# Fitting a nanobody to an EF-Tu-like domain

The target is a protein containing a domain like one in translation elongation factor EF-Tu. Its binding site combines strands and loops, with aromatic and aliphatic side chains among charged ones.

Target sequence: MPEEKIGSVFDYFAKIGVAAVRIEEGTLRVGDTIHIKGHTTDFTQQVTSMQIEKQPVEEAKPGDEVGIKVEDRVRRGDKVYKVIE

Starting nanobody: QVQLVESGGGLVQTGGSLRLSCAASGRTSSISAVGWFRQAPGKEREFVSSILWTLGDTFYANSVKGRFTISRDNAKNTVYLQMNSLKAEDTAVYYCAATVRFGADIDDLSEYSYWGQGTQVTVSS

Residues are numbered sequentially along each chain, without an antibody numbering scheme. Every structure and outcome here is computed, and nothing is measured in a lab.

Initially, the nanobody's CDR2 loop lies against target Phe10, Phe13 and Ile16, while CDR3 reaches target Tyr12 and Lys15. Each variant is compared with the running best, beginning with this design. Replacements are always in the nanobody.

## 1. Positions 58 and 107

With Thr58→Leu in CDR2 and Asp107→Ser in CDR3, predicted binding is much weaker. Thr58 only grazes target Lys54, whereas Asp107 forms a salt bridge with target Lys15. Serine is short and uncharged, a poor substitute for that pairing, but the variant has no reliable pose and either replacement could be responsible.

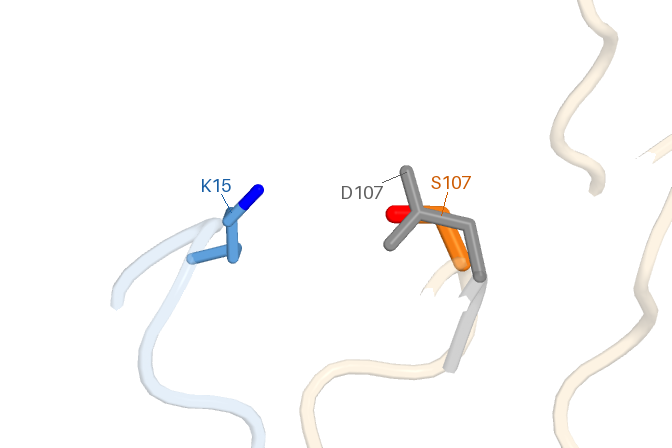
Asp107→Ser beside target Lys15, with the old side chain gray, the new one orange and target residues blue. Here and below, any dashes link polar atoms that lie close in one sampled model; the discussion ignores those that don't recur across predictions.

## 2. Positions 57 and 107

Asp57→Asn in CDR2, together with Asp107→Trp, gives a better predicted binder, and both are carried forward. Where Asp57 brushes the target, Asn57 hydrogen-bonds to target Gln51, as suits a pair of amides. Trp107 trades the salt bridge for packing on target Lys15, whose long hydrocarbon stem can accommodate a ring.

Nanobody Asp105 keeps its own salt bridge to that lysine and now packs against it too. Nanobody Ile106 gains contact with target Phe13, while Gly103 loses a backbone hydrogen bond to target Asp11.

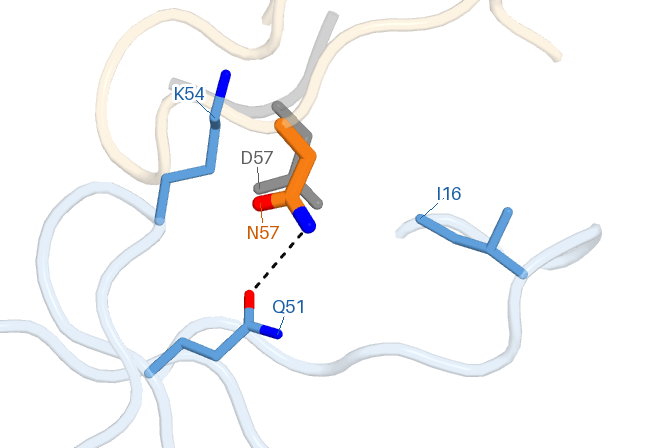
Asp57→Asn near target Ile16, Gln51 and Lys54.

## 3. Positions 52 and 57

The calculation strongly disfavors Leu52→Trp with Asn57→Asp, both in CDR2, and finds no dependable pose. Leu52 rests on target Phe13, where tryptophan may be too bulky. Restoring Asp57 also removes the amide that bonds to target Gln51, though the starting design tolerates aspartate there.

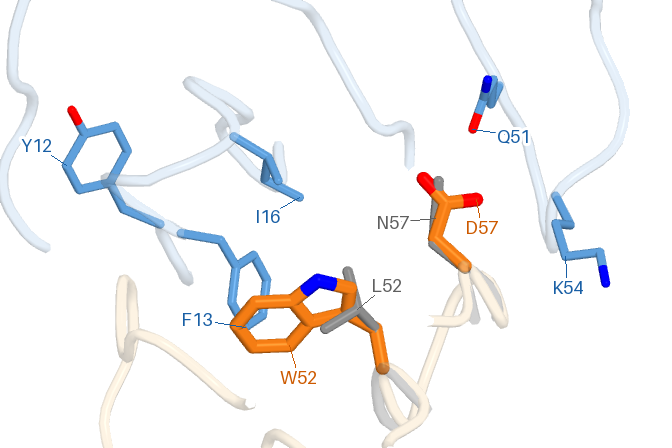
Leu52→Trp and Asn57→Asp, overlaid on the earlier pose near target Phe13 and Gln51.

## 4. Positions 55 and 56

Leu55→Lys and Gly56→Asp yield a far poorer predicted binder, with no trustworthy pose. In CDR2, Leu55 packs on target Ala20, Val66 and Gly67 and makes a backbone-to-backbone hydrogen bond with target Lys54, which Gly56 skims. A charge on this nonpolar patch is plausibly costly, although aspartate may contribute.

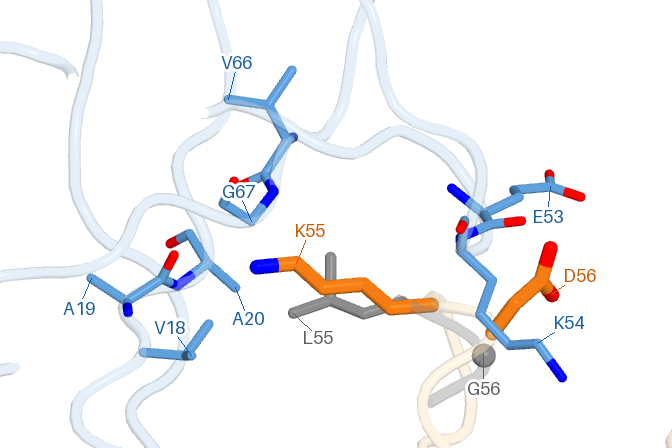
Leu55→Lys and Gly56→Asp, overlaid on the earlier pose near target Ala20, Lys54 and Val66.

## 5. Positions 32 and 57

Combining Ser32→Leu in CDR1 with Asn57→Thr makes predicted binding much weaker and the pose uncertain. Ser32 hydrogen-bonds to target Asp11, which a leucine side chain cannot do. Threonine remains polar but may be too short to reach target Gln51 as Asn57 does.

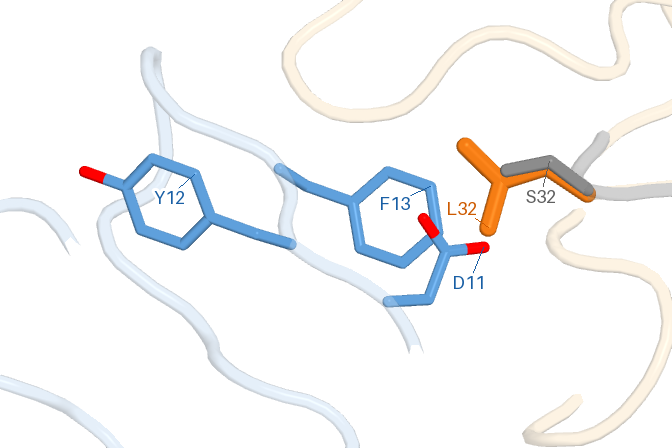
Ser32→Leu, overlaid on the earlier pose near target Asp11, Tyr12 and Phe13.

## 6. Positions 55 and 103

A variant carrying Leu55→Thr and, in CDR3, Gly103→Met is predicted to bind far more weakly. Threonine offers less nonpolar surface to target Ala20 and Val66. Methionine adds a long side chain where Gly103 pairs its backbone with that of target Tyr12. Without a credible pose, these remain possible explanations only.

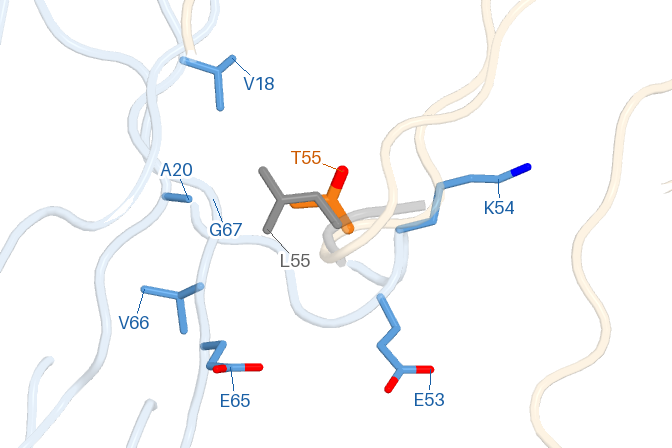
Leu55→Thr, overlaid on the earlier pose near target Ala20, Val66 and Gly67.

## 7. Positions 32 and 107

Ser32→Thr plus Trp107→Asp is heavily disfavored by the calculation, which cannot place the variant confidently. Threonine retains a hydroxyl, but its extra methyl group might disturb the bond to target Asp11. The reversion removes the ring from target Lys15, yet Asp107 is tolerated at the start, casting some suspicion on threonine.

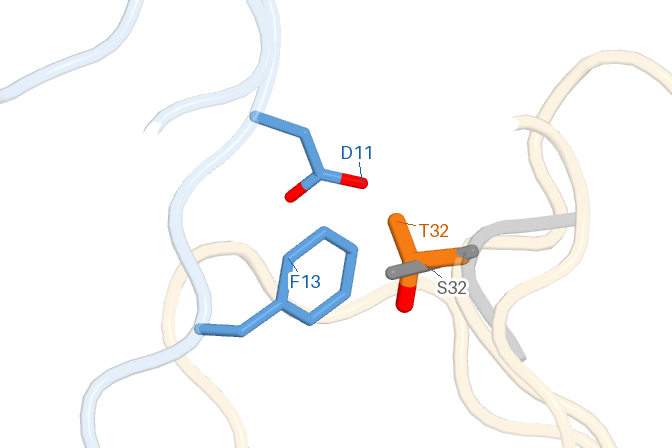
Ser32→Thr beside target Asp11 and Phe13.

## 8. Positions 55 and 102

With Leu55→Gln and Phe102→Tyr, the nanobody is a much poorer predicted binder and lacks a settled pose. Phe102, in CDR3, nestles among target Val9 to Tyr12 and Val74 to Arg76, where an added hydroxyl may not fit. Glutamine meanwhile brings a polar amide to leucine's nonpolar patch.

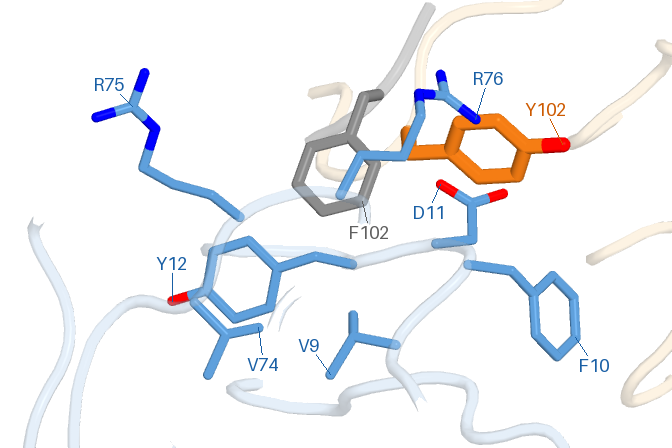
Phe102→Tyr, overlaid on the earlier pose among target Val9 to Tyr12 and Val74 to Arg76.

## 9. Positions 55 and 104

Leu55→Phe and Ala104→Phe leave predicted binding far weaker, with no convincing pose. Both preserve nonpolar character while adding bulk. The rings may crowd target Val66 and Gly67, where Leu55 packs, or target Tyr12 and Phe13, which CDR3's Ala104 touches only lightly.

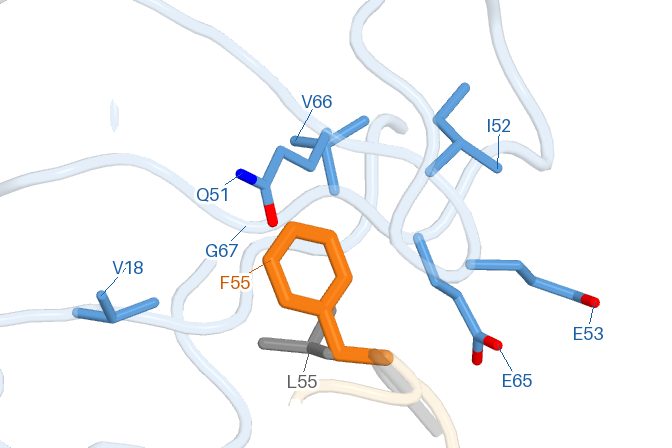
Leu55→Phe, overlaid on the earlier pose near target Val18, Val66 and Gly67.

## 10. Positions 55 and 102

Pairing Leu55→Phe with Phe102→Leu produces a variant predicted to bind much more weakly, again without a reliable pose. Leucine may underfill the space between target Tyr12 and Arg76 that the Phe102 ring occupies. The recurrence of Phe55 suggests that being hydrophobic is not enough there, though it is never tested alone.

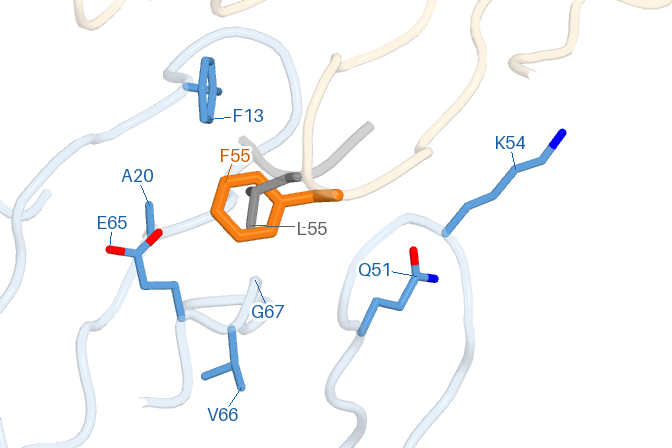
Leu55→Phe near target Ala20, Val66 and Gly67.

## 11. Positions 54 and 103

Thr54→Ile in CDR2 and Gly103→Asn are favored by the calculation, and this variant becomes the running best. Ile54 packs on target Phe10 and Glu65 as threonine does, keeping the branched shape with more nonpolar surface.

Asn103 retains the backbone pairing with target Tyr12, packs against that residue and restores the backbone hydrogen bond to target Asp11. It also hydrogen-bonds to the backbone of target Ala14, something glycine has no side chain to do. These gains are suggestive, but the replacements' contributions cannot be separated.

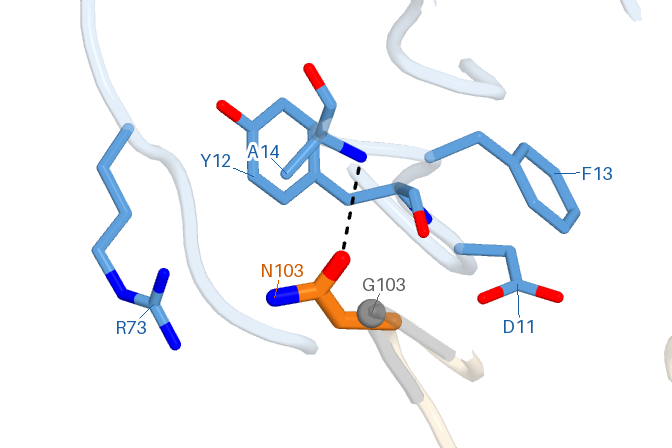
Gly103→Asn beside target Asp11, Tyr12, Phe13 and Ala14.

## 12. Positions 52 and 54

After Leu52→Ile and Ile54→Leu, predicted binding is much weaker. Ile52 still meets target Phe13, and Leu54 keeps target Phe10 but loses Glu65. Nanobody Asn57 even regains its bond to target Gln51, which has lapsed in the running best. Branching may matter, but these modest contact changes do not explain so large a drop.

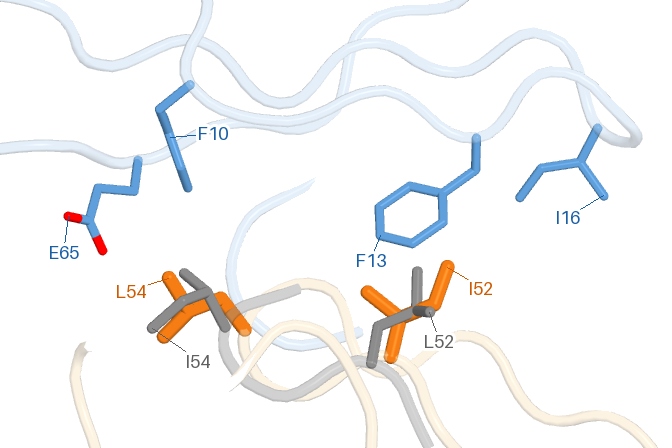
Leu52→Ile and Ile54→Leu near target Phe10, Phe13 and Glu65.

## 13. Positions 56 and 111

The variant with Gly56→Leu and, in CDR3, Glu111→Asp is predicted to bind more tightly, so both replacements stay. Where glycine only skims target Lys54, Leu56 packs on target Glu53, presumably along its hydrocarbon portion. Nanobody Asn57 also recovers its bond to target Gln51. Neither residue at position 111 contacts the target steadily, making leucine the likelier, though unproven, contributor.

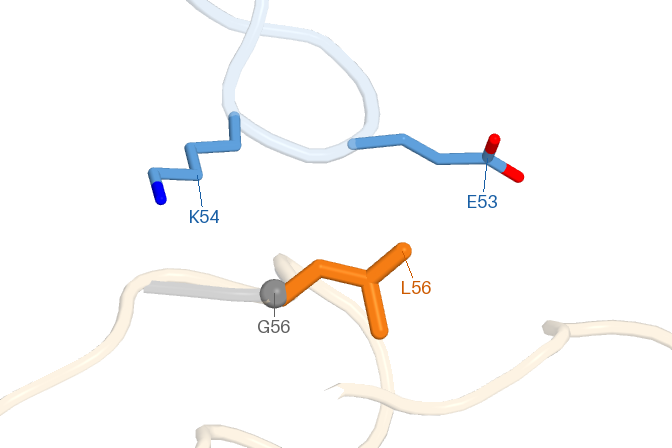
Gly56→Leu beside target Glu53 and Lys54.

## 14. Positions 56 and 103

Leu56→Pro with Asn103→Asp makes a far poorer predicted binder whose pose is unresolved. Proline replaces the side chain resting on target Glu53 and constrains the loop. Aspartate lacks the amide donor that can bond to target Ala14's backbone, and it brings negative charge near target Asp11. Either could be damaging.

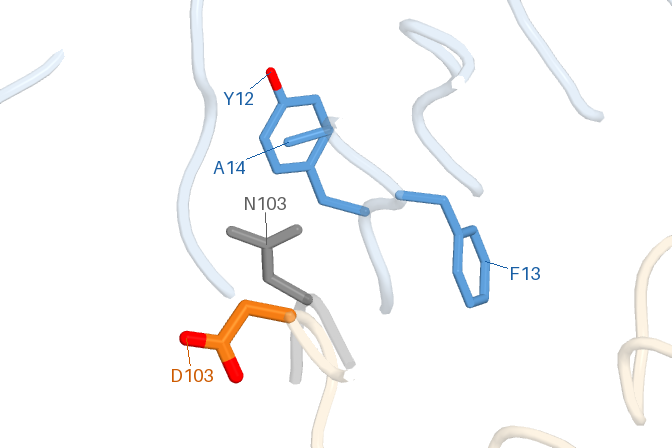
Asn103→Asp, overlaid on the earlier pose near target Tyr12, Phe13 and Ala14.

## 15. Positions 59 and 106

Phe59→Leu in CDR2 and Ile106→Val in CDR3 are strongly disfavored by the calculation. Phe59 packs on target Ile16, but Leu59 makes no lasting contact, and nanobody Asn57 loses its bond to target Gln51. Val106 still reaches target Phe13 as isoleucine does, so the missing ring seems the more probable cause.

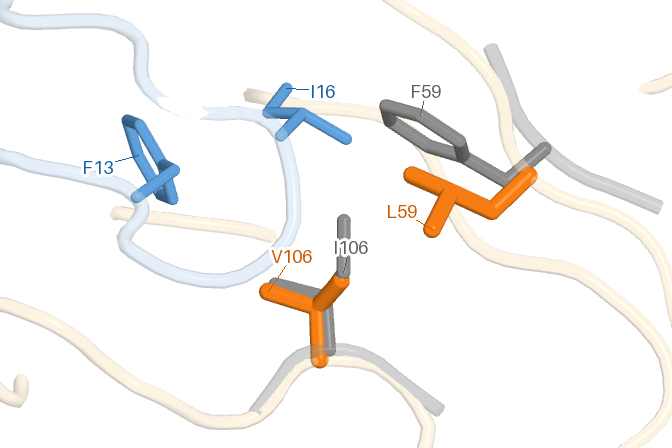
Phe59→Leu and Ile106→Val near target Phe13 and Ile16.

## 16. Positions 55 and 58

With Leu55→Thr and Thr58→Trp, predicted binding is far weaker and no pose is secure. In the running best, Thr58 hydrogen-bonds to target Lys54, and tryptophan exchanges its hydroxyl for a bulky ring. Threonine at position 55 again offers less to the patch around target Ala20.

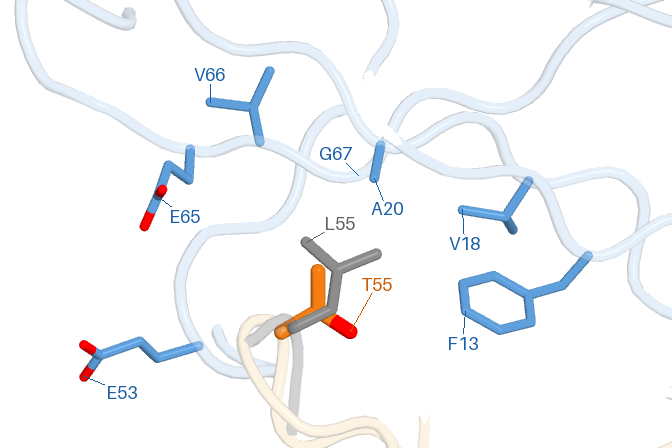
Leu55→Thr, overlaid on the earlier pose near target Ala20, Val66 and Gly67.

## What the predictions favor

Variant 13 is the overall best, a far better predicted binder than the start, with a confidently modelled interface. It carries Thr54→Ile, Gly56→Leu, Asp57→Asn, Gly103→Asn, Asp107→Trp and Glu111→Asp.

Final nanobody: QVQLVESGGGLVQTGGSLRLSCAASGRTSSISAVGWFRQAPGKEREFVSSILWILLNTFYANSVKGRFTISRDNAKNTVYLQMNSLKAEDTAVYYCAATVRFNADIWDLSDYSYWGQGTQVTVSS

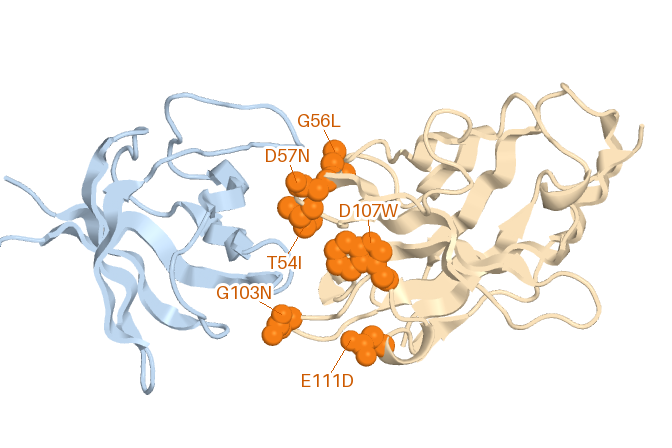
The final complex, with the target pale blue, the nanobody pale orange and side chains that differ from the start as orange spheres.

Because replacements come in pairs, each positional preference is an inference. In CDR2, the predictions favor well-fitted nonpolar side chains: Leu52 on target Phe13, Ile54 on target Phe10 and Glu65, Leu55 on target Ala20, Val66 and Gly67, Leu56 on target Glu53, and Phe59 on target Ile16.

In CDR3, they favor the Phe102 ring between target Tyr12 and Arg76, the Asn103 amide beside target Ala14's backbone, and Ile106 on target Phe13. Target Lys15 suits an acid, nanobody Asp105, alongside an aromatic, Trp107.

Compact polar side chains complete the interface: nanobody Ser32, Asn57, Thr58 and framework Asn74 hydrogen-bond to target Asp11, Gln51, Lys54 and Glu53, respectively.

The predictions argue against disturbing nanobody Leu55, where variants with charged, polar and aromatic substitutes all fare badly. They also discourage altering Ser32, Leu52 or Phe102, shrinking Phe59, or placing an acid at position 103. Even a conservative replacement deserves caution on this surface.